The starting design was a 79-residue minibinder with three helices, directed against a universal stress protein from Polaribacter.

Target sequence: MNRNKYKVLVLSNLEGRNAKETLKYGIDVCKEIDGALELFCVKKPREVVTTDNPLSAMRRVNKSYIETSEKAKSLIREITKDEFFAVKTTIEFGNVKNEIEHYIASLNPDVIILGERQKRFFRLNTDSLTNFITKKYTNKVFITNKNNVVDVAISLNQIKTKGQSA

Starting sequence: MKKKMNLPGGISLKTKVKVWIENFKRHYLKEKDPKKEIEKALNKFAKKFEKEVKELDEEDAKYYKKVFEIFLEVIKKNA

Modelled complex:
């Protein structure tokens, strides 16, 4: 039984300068709209595993899992401090697009949150993951620095009004 | 002397198989001729696994042998 009105999904690999800001944005959205927060992190095996030995490879993956889990806990604690706020964290290894699609299909979130990717000054290769998710899940995706928290509540109210009339 | 490897509450069996498939393809197969060399590559991968698994305690060895059998089934089915 879900006690919160909405499901909010933050997608982050917990790397880079904006990871904390992205997670904080998700927490703030949840407070505004009465959301339950999930953090979903996908790691690429080829970036984690450098050995061709099967069990040594698995030790590398285990280490990456522990490190990622501890990073998530640390960021959540920095943001929430003395306030209790539950964040369900899921860490997966695989193809990023496939794992995200699978998780979204299973969770069916109301809101998907992405961080703004850092710019590399006029690069032609725009963040294809961000574009893919935004195009596929139209009206559910919010990017930090492009949307404020109130915009999320307004968008959800508009979706509810259309769904009721249809 | 035996090494401990299990991580309670950690990575699922399905994910371990996926990781081994990716690792096998990346390190033991060339993209342009995978079917011609898959049996030879699997033998090399299995020999390395057999050497490493001997270093695990009995419980972990039994578990990873089971995961390895599933890995082999998936690879052979998709070959």
């Amino acid at each position: 039984m879900n006690r919160n009105k909405y499901k909010v999904l933050v997608l982050s690999n917990l790397e880079g300068r904006n990871a904390k800001e992205t997670l904080k944005y998700g927490i703030d959205v949840c407070k505004e709209i009465d959301g339950a927060l999930e953090l979903f992190c996908v790691k690429k095996p080829r970036e984690v595993v450098t050995t061709d030995n099967p069990l040594s490879a698995m030790r590398r993956v285990n280490k990456s899992y522990i490190e990622t889990s501890e990073k998530a806990k640390s960021l959540i604690r920095e943001i929430t401090k003395d306030e209790f706020f539950a964040v369900k964290t899921t860490i997966e290894f695989g193809n990023v697009k496939n794992e995200i699609e699978h998780y979204i299909a299973s969770l069916n979130p109301d809101v998907i949150i992405l961080g703004e990717r850092q710019k590399r000054f006029f690069r032609l290769n725009t963040d294809s993951l961000t574009n893919f998710i935004t195009k596929k899940y139209t009206n559910k995706v919010f990017i930090t620095n492009k949307n404020n928290v109130v915009d999320v509540a307004i968008s959800l109210n508009q979706i509810k009004t259309k769904g009721q009339s249809a | 002397m035996k090494k401990k490897m299990n991580l309670p509450g950690g990575i699922s069996l399905k994910t371990k198989v996926k990781v081994w498939i990716e690792n096998f393809k990346r390190h033991y197969l060339k993209e342009k001729d995978p079917k011609k060399e898959i049996e030879k590559a699997l033998n090399k991968f299995a020999k390395k696994f057999e050497k490493e698994v001997k270093e695990l305690d009995e419980e972990d060895a039994k578990y990873y042998k089971k995961v390895f059998e599933i890995f082999l089934e998936v690879i052979k089915k998709n070959a």

The binder gathered hydrophobic side chains around target Pro54, Leu55 and Met58. Its first helix also reached the target loop from Val49 to Asn53 and the acidic pair Glu92 and Glu99, while its N-terminal loop lay along target Asn62 and Tyr65. All structures and binding effects described here, however plausible, were computed and not measured.

## Round 1: G10E + K48Y

Binder Gly10 grazed target Tyr65, and Lys48 formed a salt bridge with target Asp52. Replacing them was expected to hurt, so the starting sequence remained the working design. Glu10 rested against target Tyr65 and Tyr48 still met target Pro54, but this packing probably could not repay the lost salt bridge.

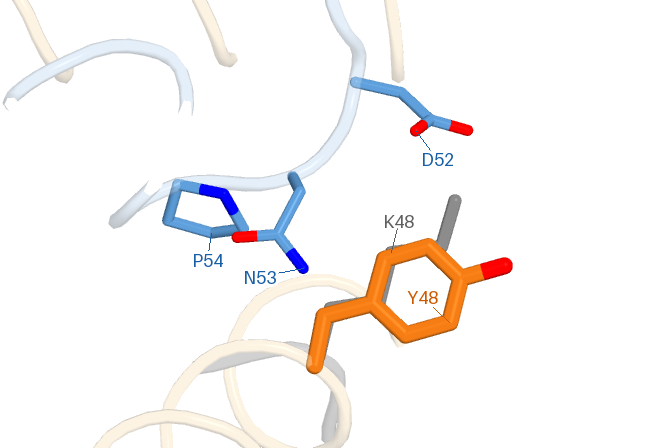
K48Y beside target Asp52 and Pro54, with the old side chain gray, the new one orange and target residues blue. Only one of the repeated predictions is pictured each time, with dashes for its possible hydrogen bonds; a bond that most other predictions lack is treated as absent in the text.

## Round 2: K16Y + F45Y

Binder Lys16 lay against target Met58, and Phe45 against target Pro54. The variant was predicted to bind more tightly and became the working design. Both contacts survived, and Tyr16 added packing and a hydrogen bond with target Asn62. A ring with a polar tip plausibly suits this mixed surface, although neither mutation was tested alone.

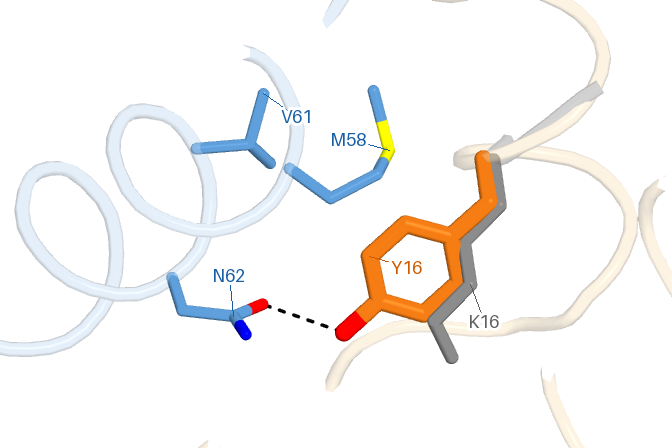
K16Y near target Met58, Val61 and Asn62.

## Round 3: M5P + L7Q + R26S + E52H

Binder Met5 covered target Leu55, Met58 and Arg59, Leu7 brushed target Asn62, and Arg26 and Glu52 hydrogen-bonded to the target backbone. The set was computed to be strongly unfavorable. No reliable binding pose emerged, perhaps because several separate anchors had changed together.

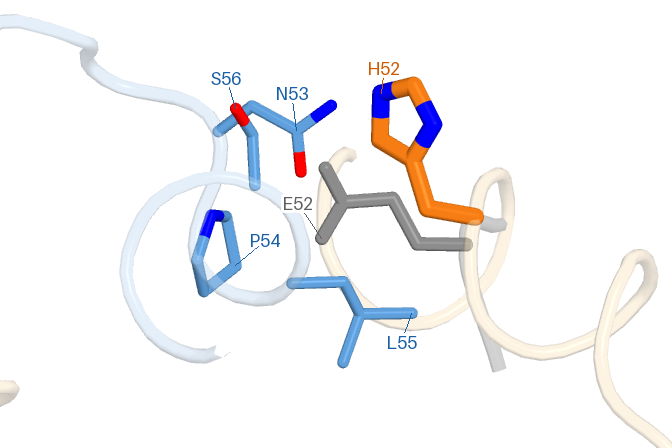
E52H beside target Asn53, Leu55 and Ser56.

## Round 4: N6H + K18M + N23E + H27E

Binder Asn6 skimmed target Asn62, Lys18 paired with target Glu92 and Glu99, Asn23 bonded to the backbone of target Thr51, and His27 touched target Thr51 and Asp52. This variant was expected to be a much weaker binder. Met18 and Glu23 found nonpolar contacts but gave up the salt bridges and backbone bonds. Adding two carboxylates near target Asp52 may have compounded the loss.

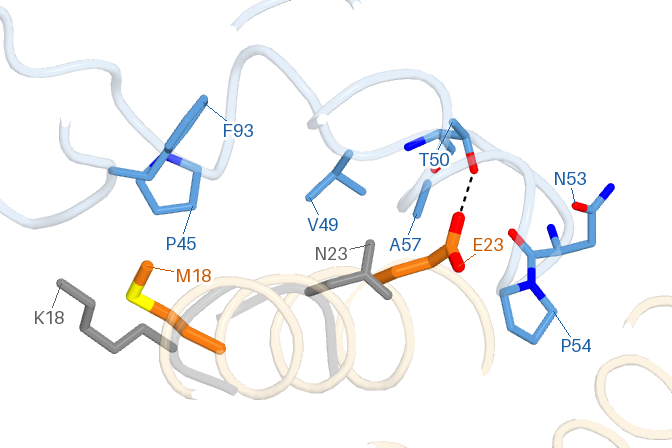
N23E and K18M near target Pro45, Val49 and Phe93.

## Round 5: E22K + R26A + Y28L + F49L

Binder Glu22, Arg26 and Tyr28 contacted target Pro45, Arg46 and Asp52, respectively, while Phe49 covered target Pro54 and Leu55. The mutations were expected to hurt severely. The binder could not be placed with confidence, possibly because three shortened side chains left too little complementary surface.

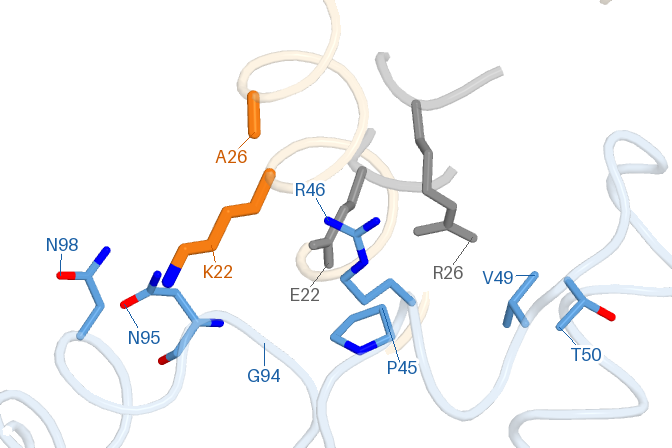
R26A and E22K near target Pro45, Arg46 and Val49, with the variant laid onto the earlier design's pose.

## Round 6: P8F + N23L + E52T + Y64F

Binder Pro8 touched target Asn62 and Tyr65, and Tyr64 touched target Leu55 and Met58. Binder Asn23 and Glu52 bonded to the target backbone at Thr51 and Leu55, respectively. The variant was predicted to bind more weakly. Phe8 shifted to target Ile66 and Phe64 kept its partners, but Leu23 and Thr52 offered only packing, suggesting that the backbone bonds mattered.

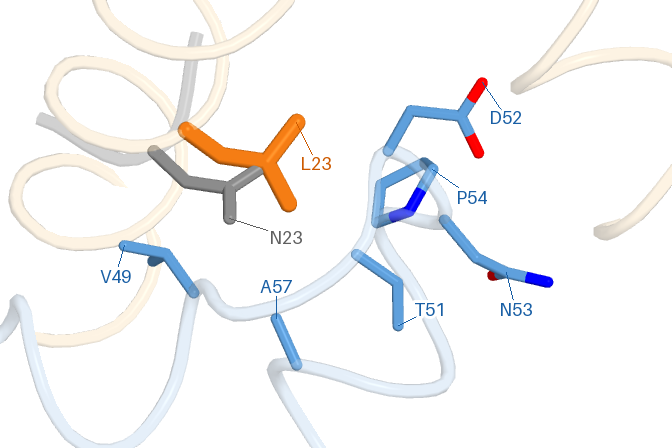
N23L beside target Val49, Thr51 and Asp52.

## Round 7: M5Y + Y16E + K18R + E22D

Binder Met5 and Tyr16 both engaged target Met58 and Asn62, Lys18 held the target's acidic pair, and Glu22 met target Pro45. The combination was computed to be highly unfavorable. Arg18 and Asp22 preserved the old contacts, whereas Tyr5 scarcely reached the target and Glu16 lost target Asn62. A loosened hold on that helix was the likely cause.

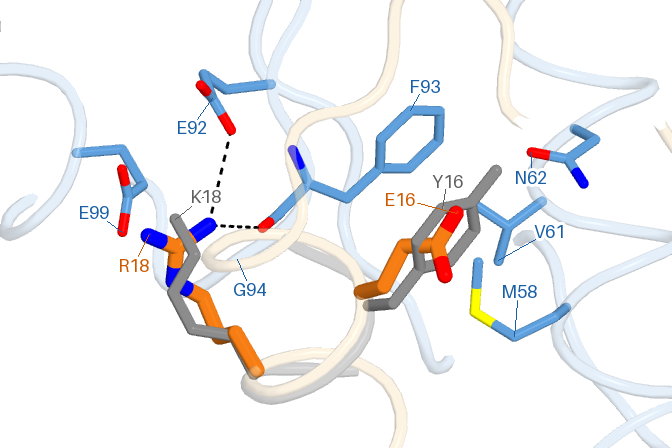
K18R and Y16E near target Met58, Asn62, Glu92 and Glu99.

## Round 8: W20F + Y45W

Binder Trp20 and Tyr45 both lay against target Pro54, with Trp20 also hydrogen-bonding to its backbone. A far weaker binder was expected from these exchanges. Packing persisted and Trp45 gained a bond to the backbone of target Asp52, but Phe20 lacked the indole NH needed for the original bond. That loss, or the added bulk at position 45, could have been responsible.

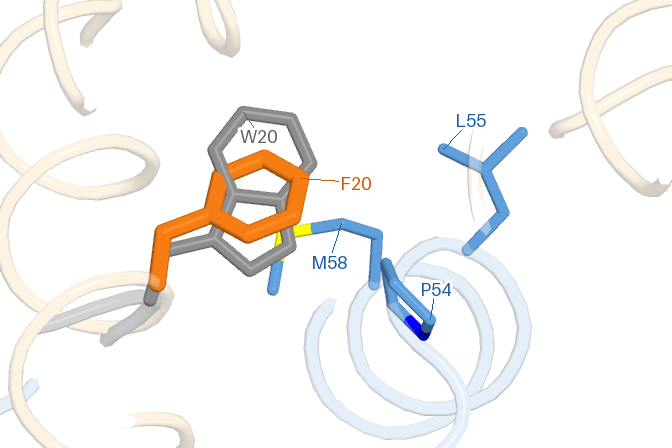
W20F beside target Pro54, Leu55 and Met58.

## Round 9: Y45L + F49M + V53M + Y64Q

Binder Tyr45, Phe49, Val53 and Tyr64 together surrounded target Pro54, Leu55 and Met58. With all four replaced, the design was predicted to bind much more weakly. No dependable pose was found, and removing three aromatic rings may have disrupted both the pocket and the binder's own helix packing.

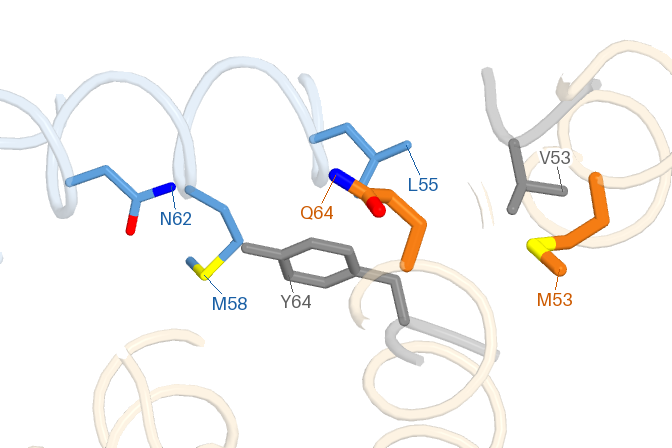
Y64Q and V53M near target Leu55 and Met58, with the variant laid onto the earlier design's pose.

## Round 10: H27L + F49Y

Binder His27 sat against target Thr51 and Asp52, and Phe49 against target Pro54 and Leu55. The pair was expected to hurt greatly. The resulting complex was too uncertain to show why, though leucine may have suited the polar loop poorly, or the new hydroxyl may have been costly to bury.

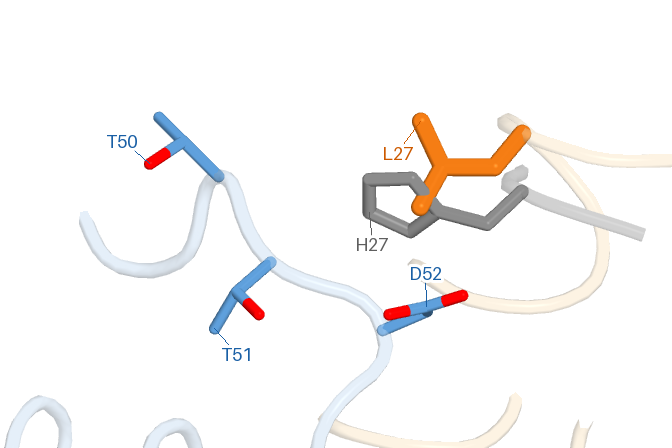
H27L beside target Thr50, Thr51 and Asp52.

## Round 11: Y16L + E22M + Y45F + L56M

Binder Tyr16 bridged target Met58 and Asn62, while Glu22, Tyr45 and Leu56 met target Pro45, Pro54 and Leu55, respectively. The changes were computed to be very unfavorable. Three positions kept their partners, but Leu16 lost target Asn62, as did binder Met5 and Pro8. This hinted that Tyr16 also helped seat the N-terminal loop.

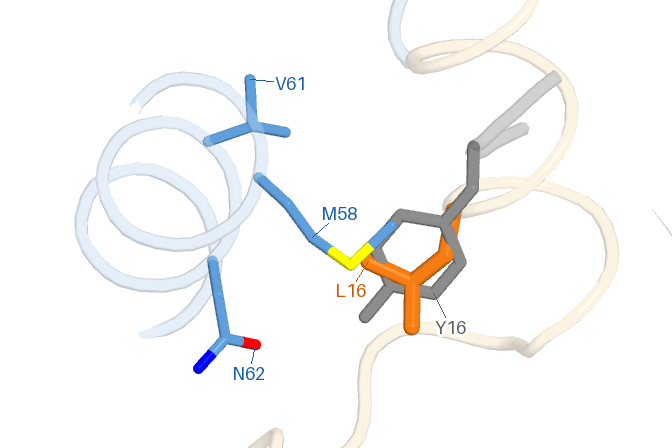
Y16L near target Met58, Val61 and Asn62.

## Round 12: M5D + T15Y + N23H + Y28R

Binder Met5 covered target Leu55 and Met58, Thr15 and Asn23 hydrogen-bonded to target Glu92 and Thr51, respectively, and Tyr28 touched target Asp52. The variant was predicted to bind far more weakly. It had no well-defined pose, conceivably because Asp5 brought charge to a hydrophobic patch or Tyr15 crowded its site.

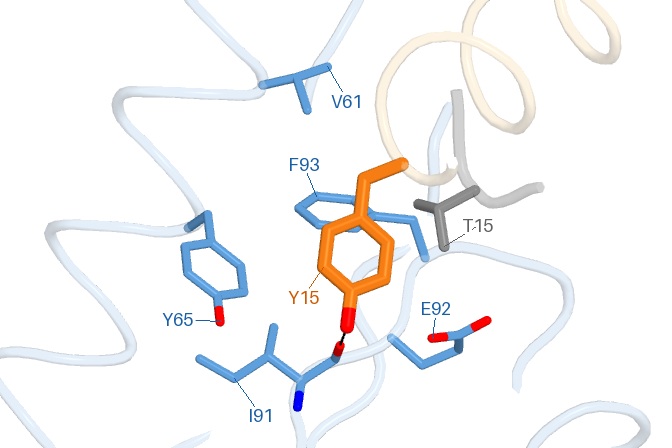
T15Y near target Tyr65, Glu92 and Phe93.

## Round 13: E22D + K48R

Binder Glu22 rested on target Pro45, and Lys48 paired with target Asp52. Predicted binding was essentially unchanged, and the mutations were not adopted. Both interactions persisted, as might be expected when charges are conserved. A new hydrogen bond from Arg48 to target Asn53 brought no evident net benefit.

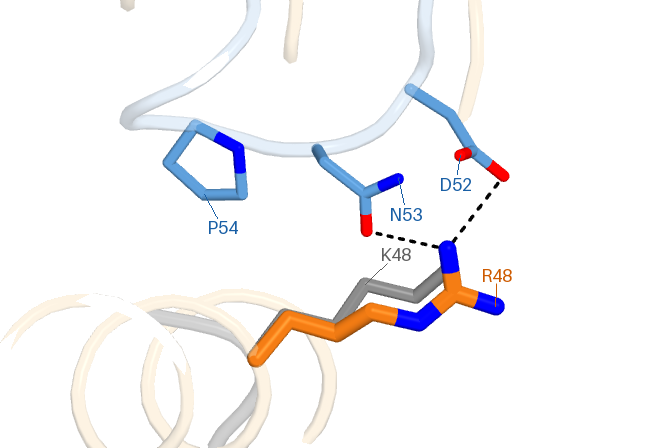
K48R beside target Asp52, Asn53 and Pro54.

## Round 14: V19I + H27F

Binder Val19 nestled among target Pro45, Met58 and Val61, while His27 bordered target Thr51 and Asp52. Enlarging both was expected to hurt badly. The binder's placement became uncertain. Ile19 may have been too bulky, although the pattern also fit a preference for histidine at position 27.

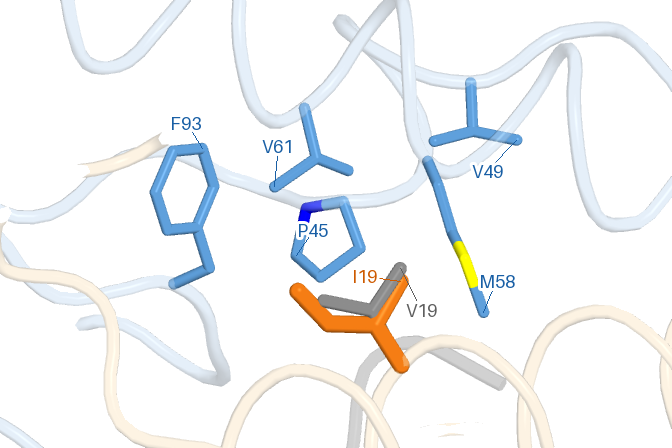
V19I among target Pro45, Met58 and Val61.

## Round 15: M5I + L7F + Y28F + F49L

Binder Met5 and Phe49 shared target Leu55, Leu7 lightly touched target Asn62, and Tyr28 met target Asp52. The result was expected to be a much weaker binder. Phe7 reached target Met58 and Phe28 kept its partner, but Ile5 lost target Arg59 and Leu49 made no consistent contact. A gap beside target Pro54 and Leu55 plausibly contributed.

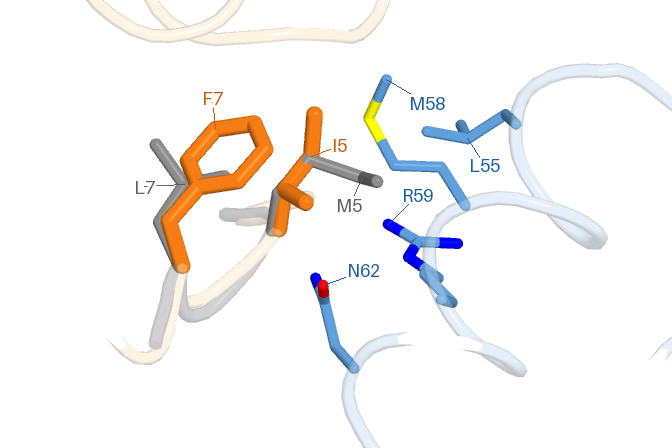
M5I and L7F near target Leu55, Met58 and Asn62.

## Round 16: L7I + E22D + N23Q + Y45F

Binder Leu7 grazed target Asn62, Glu22 and Tyr45 met target Pro45 and Pro54, respectively, and Asn23 bonded to the backbone of target Thr51. These mutations were expected to help and were carried into the working design. Gln23 kept that bond, added another to the backbone of target Asn53 and touched target Val49. The other three positions kept their contacts, making glutamine's longer reach a likely but unproven explanation.

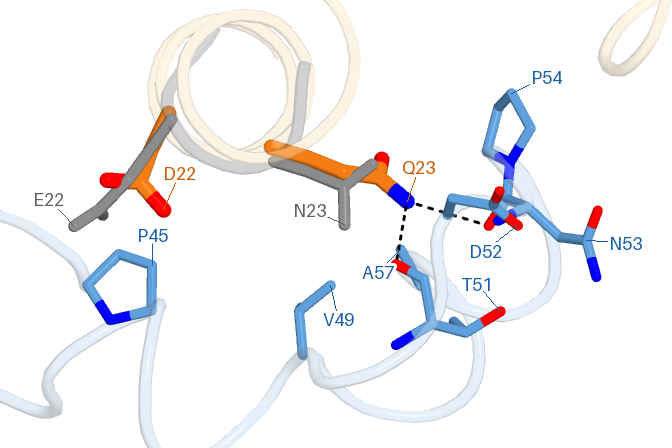
N23Q and E22D near target Pro45, Val49, Thr51 and Asn53.

## Round 17: K3R + I11L

Binder Lys3 only just reached target Arg59, and Ile11 lay on target Tyr65. The pair was computed to be about neutral and was not kept. Leu11 gained contact with target Phe93, while Arg3 placed positive charge near target Arg59, so the effects may have cancelled or both been small.

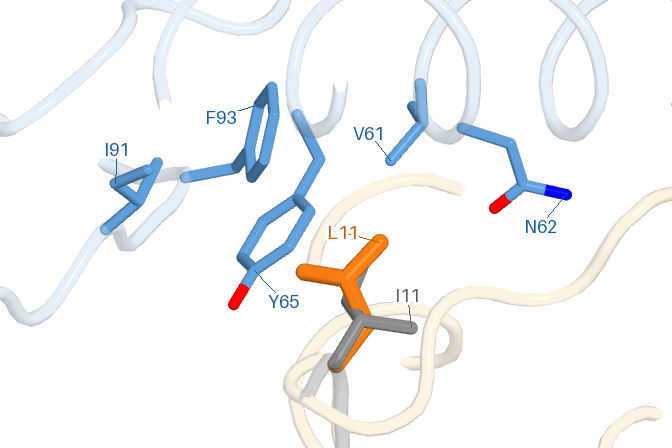
I11L near target Tyr65 and Phe93.

## The final design and the target's preferences

The best design came from round 16 and was predicted to bind far more tightly than the start. It carried L7I + K16Y + E22D + N23Q, position 45 having returned to phenylalanine.

Final sequence: MKKKMNIPGGISLKTYVKVWIDQFKRHYLKEKDPKKEIEKALNKFAKKFEKEVKELDEEDAKYYKKVFEIFLEVIKKNA

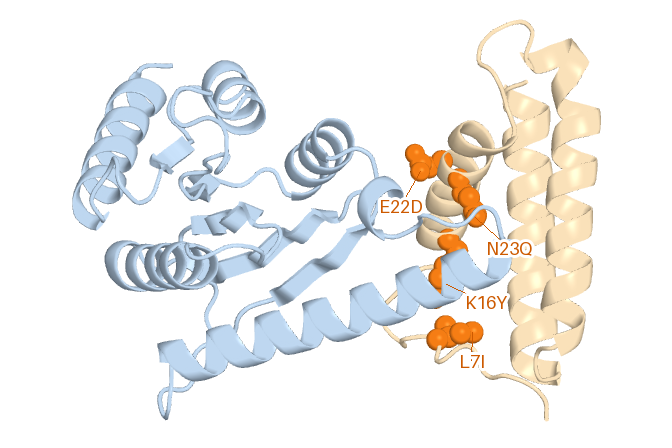
The final complex, with the target pale blue, the binder pale orange and side chains that differ from the start as orange spheres.

Because every round combined mutations, preferences at single positions remained inferences. The predictions favored a largely aromatic pocket around target Pro54, Leu55 and Met58, built from binder Met5, Val19, Trp20, Phe49, Val53 and Tyr64, with phenylalanine or tyrosine at position 45.

Around this pocket, they favored polar groups of the right reach: Tyr16 for target Asn62, Gln23 for the backbone of target Thr51 and Asn53, and Arg26 and Glu52 for further backbone bonds, with binder His27 and Tyr28 lining the target loop. Positive side chains were preferred at binder position 18, facing target Glu92 and Glu99, and at position 48, where lysine or arginine paired with target Asp52.

The changes to avoid, according to the predictions, were shrinking the pocket's aromatic residues, adding negative charge near the target's acidic groups, and trading salt bridges or backbone hydrogen bonds for packing alone.